An arginine on a helix marks one edge of the site studied here, on a putative Se/S carrier protein-like domain-containing protein from Eubacteriales. Next to it lie loops, a strand and another helix, and the binder modelled against them was a nanobody of 113 residues. All structures were predictions, and every effect on binding was computed from them rather than measured.

Target sequence: MPEYVVLFYTHSGAIKFDRKAKKKGCRAELMPVPRKLSSNCGVSAKIQLDGSIHELIDDEIEKIYLICEKEYQLTYSHE

Starting nanobody: DVQLQASGGGSVQAGGSLRLSCVASQNISSNAILGWYRQVPGSQRERVALIIGGYTLYAGSVEGRFTISRDNAKNSIYLQMNNLKPEDSAVYYCRAQDYNDYWGQGTQVTVSS

This is the structural model for those sequences.
Amino acid sequence: MPEYVVLFYTHSGAIKFDRKAKKKGCRAELMPVPRKLSSNCGVSAKIQLDGSIHELIDDEIEKIYLICEKEYQLTYSHE
Amino acid sequence: DVQLQASGGGSVQAGGSLRLSCVASQNISSNAILGWYRQVPGSQRERVALIIGGYTLYAGSVEGRFTISRDNAKNSIYLQMNNLKPEDSAVYYCRAQDYNDYWGQGTQVTVSS
């Protein structure tokens, strides 16, 4: 099952995402942004789902990475 | 390294109140994600409440009854639990997450009907 790390512009964006994931029957883990992905302090969400992550995208999401074999692959970036 | 010491559990009648405390051995970063979790034997730990920046999140089953807070001067995290129900009975664990993930040892809450 694919696993992603979602980065947000704001803490409220992370909270909004947590609520959306729960409504879709998914469980998100809110955590500090992994060091490999940013030197900035921030909150990220780790989520595992079998469906499309695109249904959860909103304006508060900065980036989404796919976790593949202990590596992060950028799959979405806000323009 | 940060160590978390949870306390304040005990036995109470349904409808009663308890306040859980969690004392950190060192200052907790202002950027840390703070939380309380609970676990009954044979089940996974479930998230009860979080503090993220200036925001709080609650499990639906406790919203309106529980309040998470912090006191930076005392390096402490609290969970005020009001209108307790028998289904709130569990071991409660505090958690602090920064670049590291720290857990308290747990404190038992038992609510009798």

Numbering runs sequentially along each chain, without an antibody scheme. Residues belong to the nanobody unless marked as the target's. Each mutant was compared with its parent, the best design up to that point.

At the start, I33 in CDR1 packed against target M31, P32 and V43. In CDR2, L50 and I52 met target L30, while I52, Y55 and L57 lay along the helix bearing target H11 and I15. In CDR3, Q97 rested on target P32 and Y99 on that arginine, target R35. Framework R47 formed a salt bridge with target D18, as did R95 of CDR3 with target E29.

The mutant I33V/I52P/L57E/D98G scored far below the parent. No reliable pose emerged, so only the old contacts can be read. Three of the mutations altered aliphatic side chains that had packed on the target, including L57, where a charge replaced the partner of target I15. Weaker hydrophobic packing is a plausible cause.

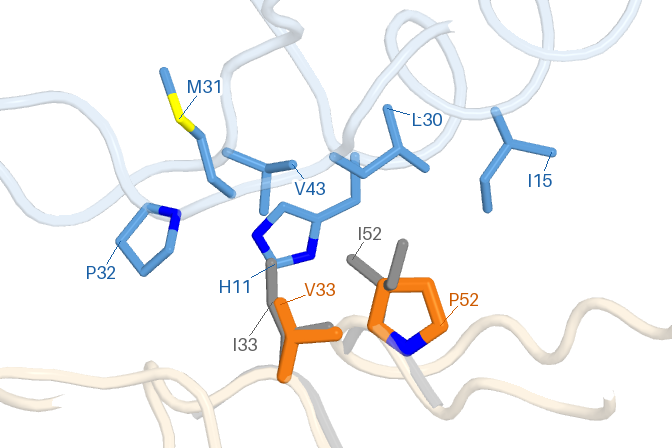
I33V and I52P laid onto the parent's pose, with old side chains gray, new ones orange, and target H11, I15, L30, M31, P32 and V43 blue. Each close-up shows one of several predicted models, with close polar atoms joined by dashes; the text goes by what most predictions agree on, which may be fewer bonds.

With L50G/I52F/Y99R, predicted binding was greatly reduced, and the complex could not be placed with confidence. Both L50 and I52 had touched target L30, and Y99 had lain against target R35. Glycine offers no side chain for packing, but the three mutations could not be judged separately.

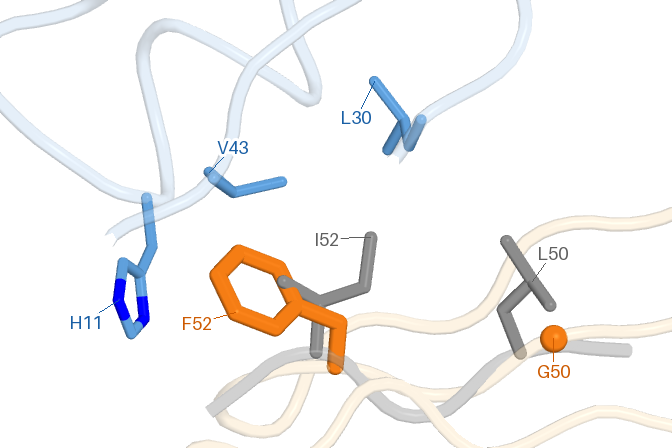
I52F and L50G beside target H11, L30 and V43.

L50P/Y55H/Q97D/D98K left predicted binding about unchanged. P50 lost steady contact, H55 kept only target I15 of the tyrosine's partners, and D97 and K98 merely grazed target P32. The pose shifted, adding hydrogen bonds from the R45 backbone to target R27, and from R47 and R95 to the backbone of target A28 and L30. These may have offset the lost packing.

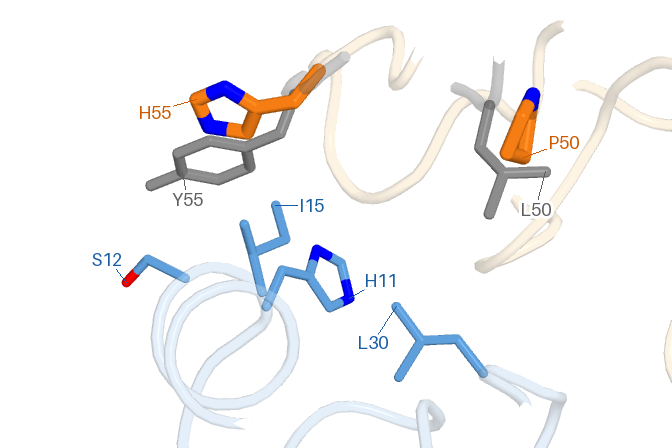
Y55H and L50P with target H11, S12, I15 and L30.

N31S/Y99D was predicted to be tolerated. S31 in CDR1 gave up the asparagine's contact with target C41, and D99 exchanged packing on target R35 for a salt bridge with it. Opposite charges attract, but an exposed pair competes with water, which may explain the lack of net gain.

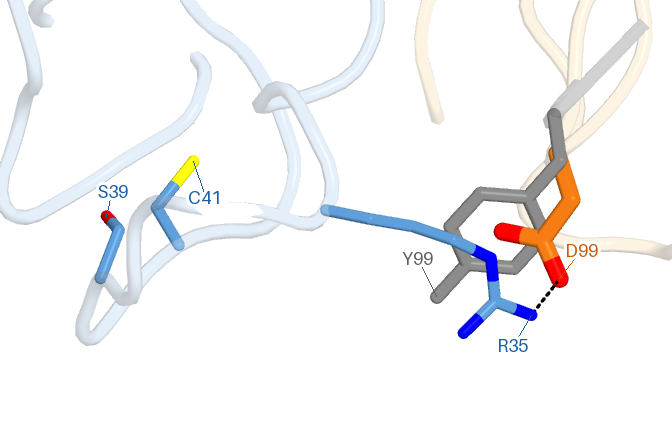
Y99D near target R35, S39 and C41.

L50F/Y99N was predicted to be severely damaging and gave no dependable pose. It put a bulky ring where leucine had met target L30 and a small amide where tyrosine had met target R35. Since a small side chain at 99 had just been tolerated, suspicion falls more on F50.

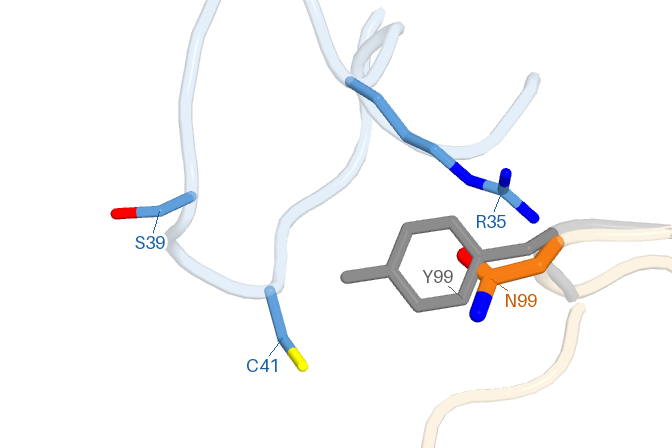
Y99N superimposed on the parent's pose, with target R35, S39 and C41.

N31I/Y55N/Y99W scored above the parent. The larger ring of W99 covered target P34 as well as R35, and such flat surfaces suit both proline and arginine. I31 made no steady contact, and N55 retained only target I15. I33 also left target P32, and the bridge from R95 to target E29 disappeared, so the contacts explain the gain only partly. This mutant became the parent.

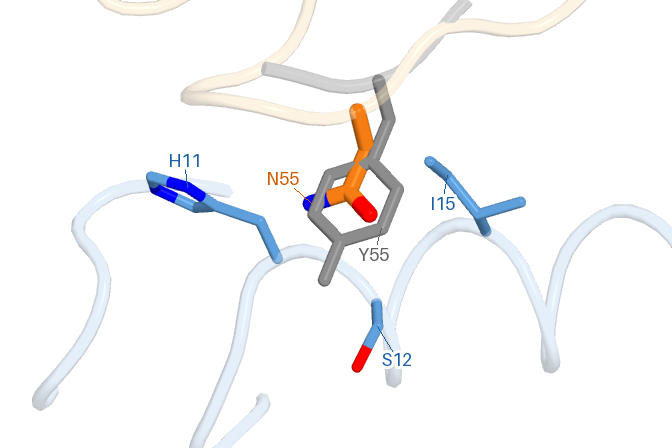
Y55N alongside target H11, S12 and I15.

I52L/G53Q/N55S/D98R was predicted to bind more weakly. L52 gained target I15 and a backbone hydrogen bond to target H11 but lost target V43. Q53 packed on target H11, S55 scarcely reached the helix, and R98 only brushed target P32. With W99 also leaving target P34, the new helix contacts apparently failed to repay the losses.

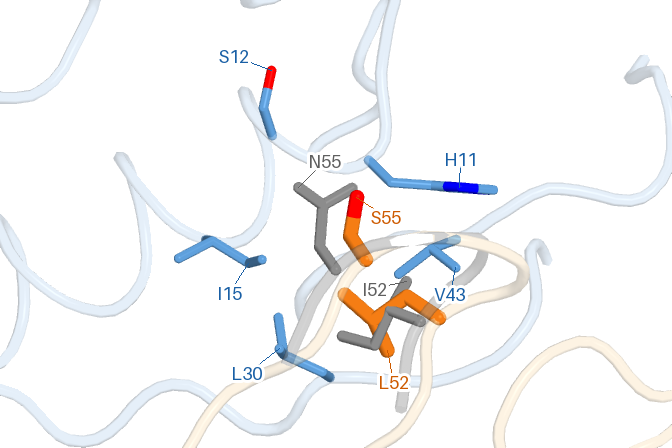
I52L and N55S among target H11, S12, I15, L30 and V43.

For A32G/I52L/D98K, predicted binding fell sharply. This time L52 kept target H11 and V43 while adding I15. G32 lost the alanine's light touch on target P32 and V43, K98 stayed marginal, and W99 again lost target P34. Such modest changes do not explain so large a drop, though glycine may have loosened CDR1.

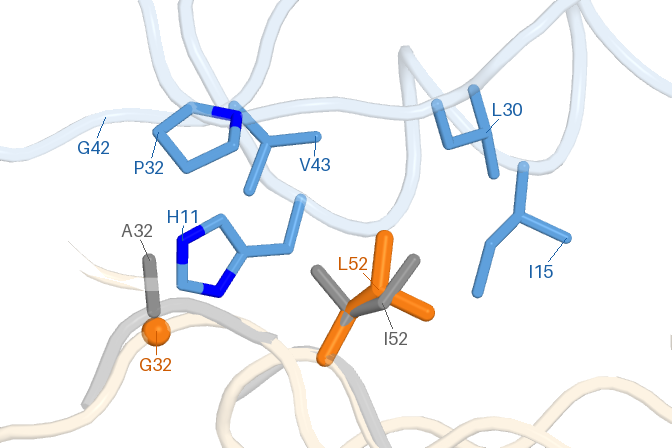
I52L and A32G with target H11, I15, L30, P32, G42 and V43.

I33E/L50I/T56N/D98W was expected to hurt badly, and no trustworthy pose was found. In the parent, L50, T56 and D98 hardly met the target, whereas I33 packed on target L30, M31 and V43. A carboxylate is costly to bury on such a nonpolar patch, making E33 the likeliest culprit.

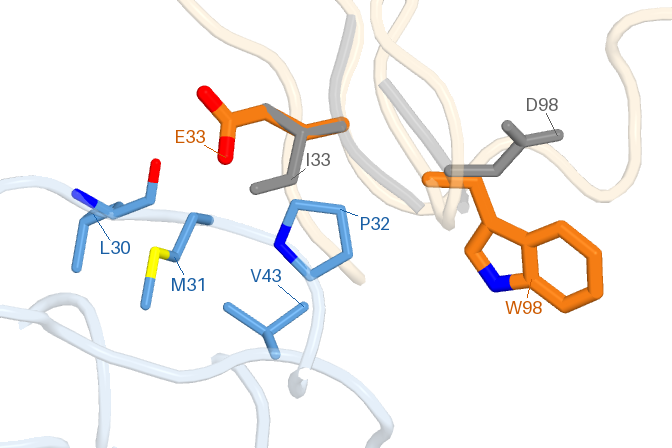
I33E and D98W placed on the parent's pose, near target L30, M31, P32 and V43.

I33F/W99R scored well below the parent, by a large margin. F33 kept the isoleucine's partners and added target P32, while R99 packed on target R35, bringing two positive charges together. Elsewhere, I52 lost target V43 and L57 lost target D18. Repulsion or disturbed CDR2 packing could have contributed in this setting, but neither mutation was tested alone.

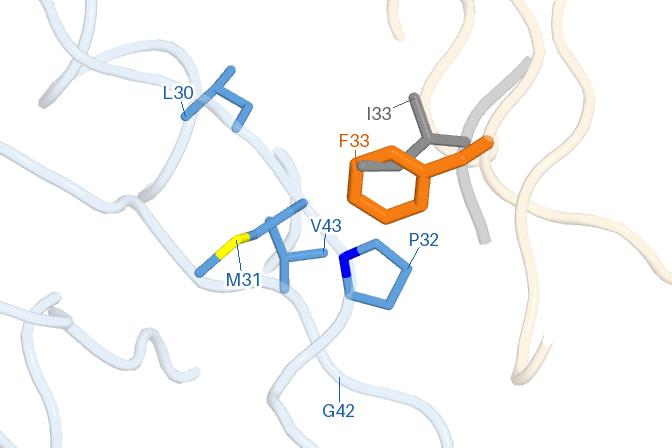
I33F against target L30, M31, P32, G42 and V43.

Predicted binding improved with I33F/I52F/L57I/Q97N. F33 again covered target L30, M31, P32 and V43, and F52 added target I15 and L30 to the contacts with target H11 and V43. I57 kept target I15 but not D18, and N97 stayed on target P32. N55 gained a hydrogen bond to target H11 and R95 regained its bridge to target E29, although W99 lost target P34. The two rings plausibly filled the hydrophobic patch together. All four mutations were carried forward.

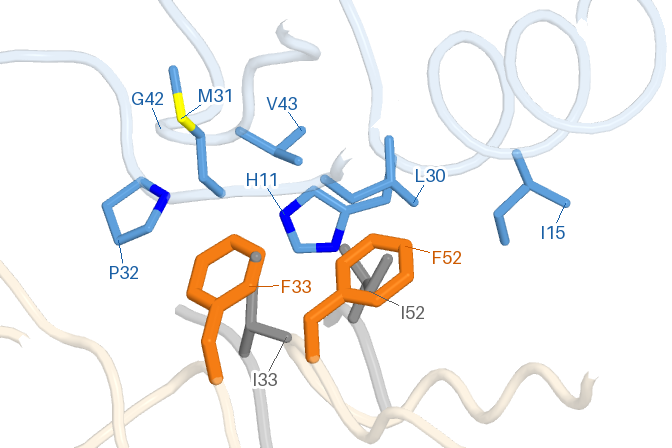
I33F and I52F with target H11, I15, L30, M31, P32, G42 and V43.

F33V/N55Q was predicted to bind much more weakly. V33 reached only target M31, and the longer Q55 packed on target H11 and I15 without the asparagine's hydrogen bond. New contacts from A32 to target P32 and I57 to target D18 did not compensate. Valine was probably too short to span the patch.

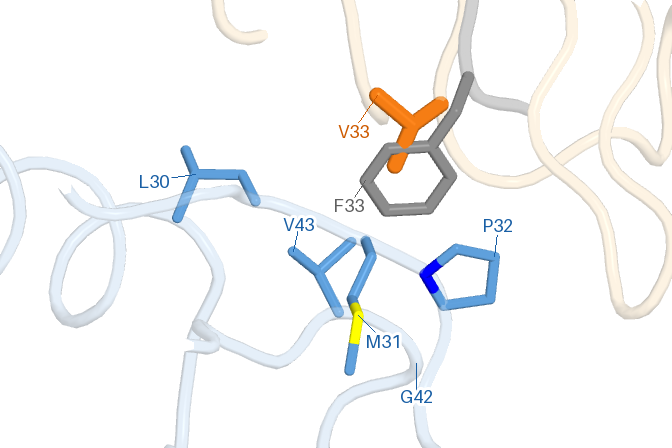
F33V facing target L30, M31, P32, G42 and V43.

F33E/L50F/F52T proved heavily damaging in the prediction, leaving no credible pose. All three old side chains had packed on target L30. Replacing them with a charge, a larger ring and a small polar group presumably dismantled that nonpolar cluster.

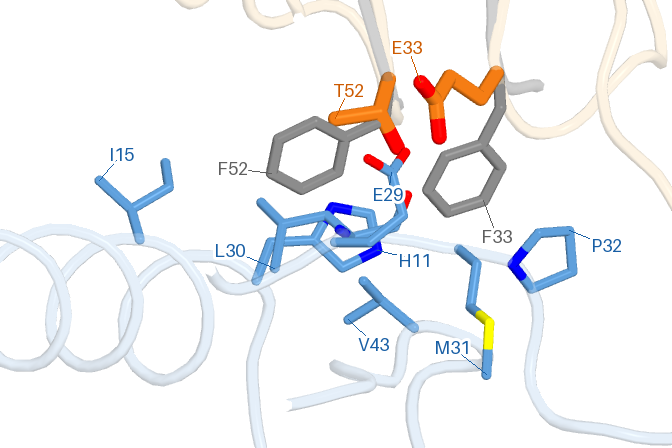
F33E and F52T overlaid on the parent's pose, with target H11, I15, E29, L30, M31, P32 and V43.

I57D/W99Q scored far below the parent. Yet D57 formed a salt bridge with target R19, and Q99 hydrogen-bonded to the backbone of target V33 and R35, where tryptophan had bonded only to V33. The R45 backbone also bonded to target R27. Meanwhile F52 lost target L30 and N55 lost target I15, suggesting that the added polar contacts were worth less than the CDR2 packing.

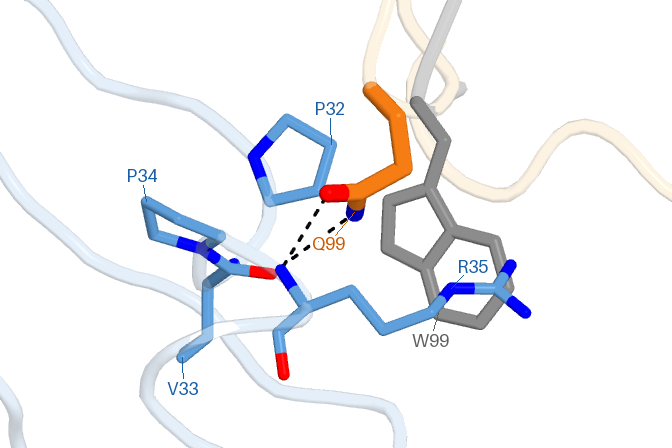
W99Q beside target P32, V33, P34 and R35.

L50S/R95H/D98E greatly reduced predicted binding and yielded no settled pose. Serine removed the nonpolar partner of target L30, and histidine, shorter than arginine and mostly neutral, was unlikely to preserve the bridge to target E29. Either could have mattered, whereas D98 had made little contact.

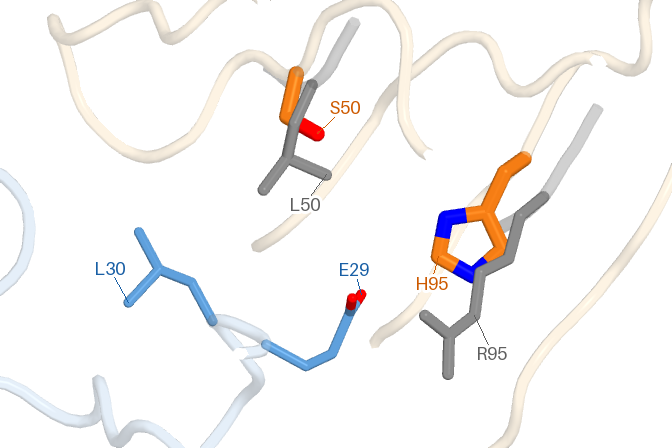
L50S and R95H next to target E29 and L30.

I31N/W99R was predicted to be advantageous. Position 31, restored to asparagine, had no steady contact before or after. R99 kept the tryptophan's packing on target R35 and its bond to the backbone of target V33, and added packing on target P32 and C41 and backbone bonds to target S38 and S39. Arginine's reach and multiple hydrogen-bond donors probably outweighed the nearby like charge. W99R had earlier been part of a much poorer mutant, so its value may depend on the surrounding residues. Both mutations passed into the new parent.

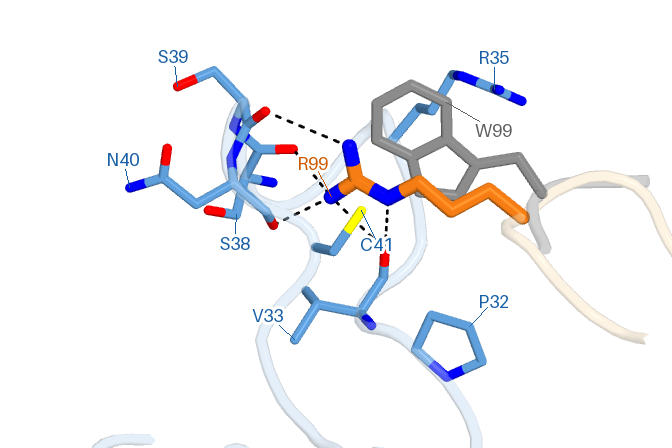
W99R amid target P32, V33, R35, S38, S39, N40 and C41.

F33I/R99Y, restoring two starting residues, was expected to hurt. I33 touched the same target residues as the phenylalanine. Y99 packed on target P32 and R35 but lost target C41 and the backbone hydrogen bonds, and framework Y37 lost its bond to target E29. This supports, without isolating, a role for the arginine's network.

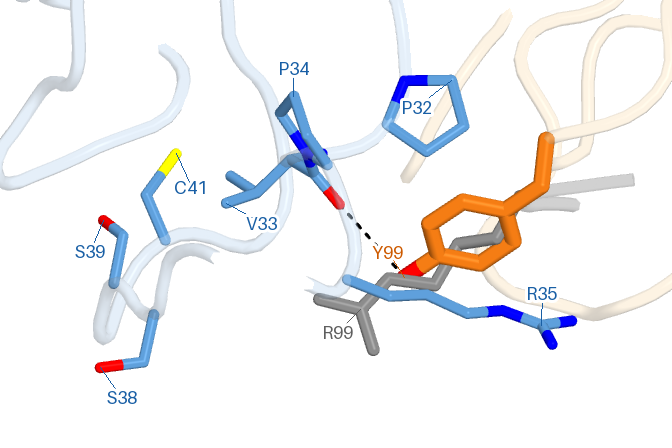
R99Y with target P32, V33, P34, R35, S38, S39 and C41.

F33Y/F52N/D98G/R99H scored far lower than the parent, with no convincing pose. It added a hydroxyl at the nonpolar patch, removed the ring on target H11, I15 and L30, and shortened the side chain that had reached the target's loop backbone. Any of these could have contributed, as could flexibility from G98.

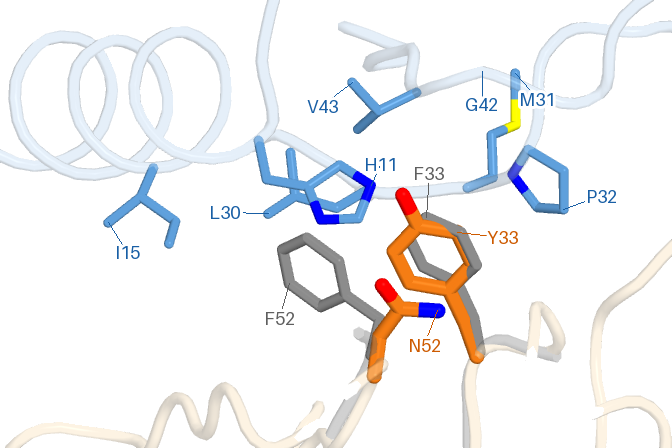
F33Y and F52N set onto the parent's pose, with target H11, I15, L30, M31, P32, G42 and V43.

The best design overall was therefore the parent produced by I31N/W99R. It differed from the start by I33F/I52F/Y55N/L57I/Q97N/Y99R, had a confidently modelled interface, and was predicted to bind far more tightly.

Final nanobody: DVQLQASGGGSVQAGGSLRLSCVASQNISSNAFLGWYRQVPGSQRERVALIFGGNTIYAGSVEGRFTISRDNAKNSIYLQMNNLKPEDSAVYYCRANDRNDYWGQGTQVTVSS

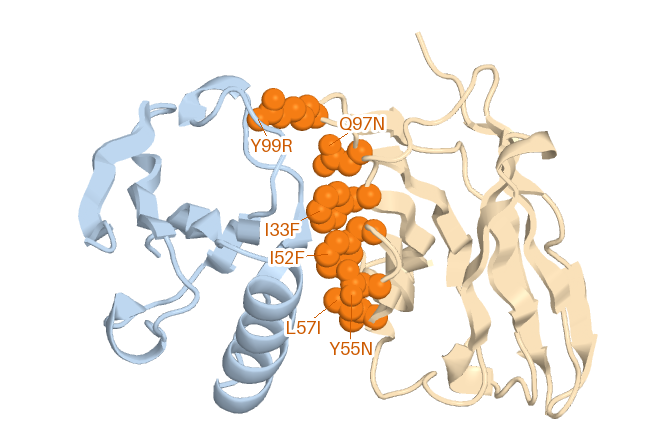
The whole final complex, with the target pale blue, the nanobody pale orange, and side chains that differ from the start as orange spheres.

For this target, the predictions favored a hydrophobic centre: phenylalanine at 33 over target L30, M31, P32 and V43, phenylalanine at 52 against target H11, I15 and L30, and leucine at 50 on target L30. Around it, they favored short amides at 55, bonding to target H11, and at 97, resting on target P32. R47 and R95 paired with target D18 and E29, while framework Y37, Q44 and R45 added hydrogen bonds around target R27 and E29. With this centre in place, arginine at 99 was preferred, reaching the backbone of target V33, S38 and S39.

The predictions disfavored mutants with small or charged residues at 33, small or polar ones at 52, or acids at 57. Replacing L50 was tolerated only with proline, in a shifted pose. Because mutations always came in groups, these preferences are inferences about combinations, and the clearest is to avoid trading central hydrophobic packing for extra polar contacts at the rim.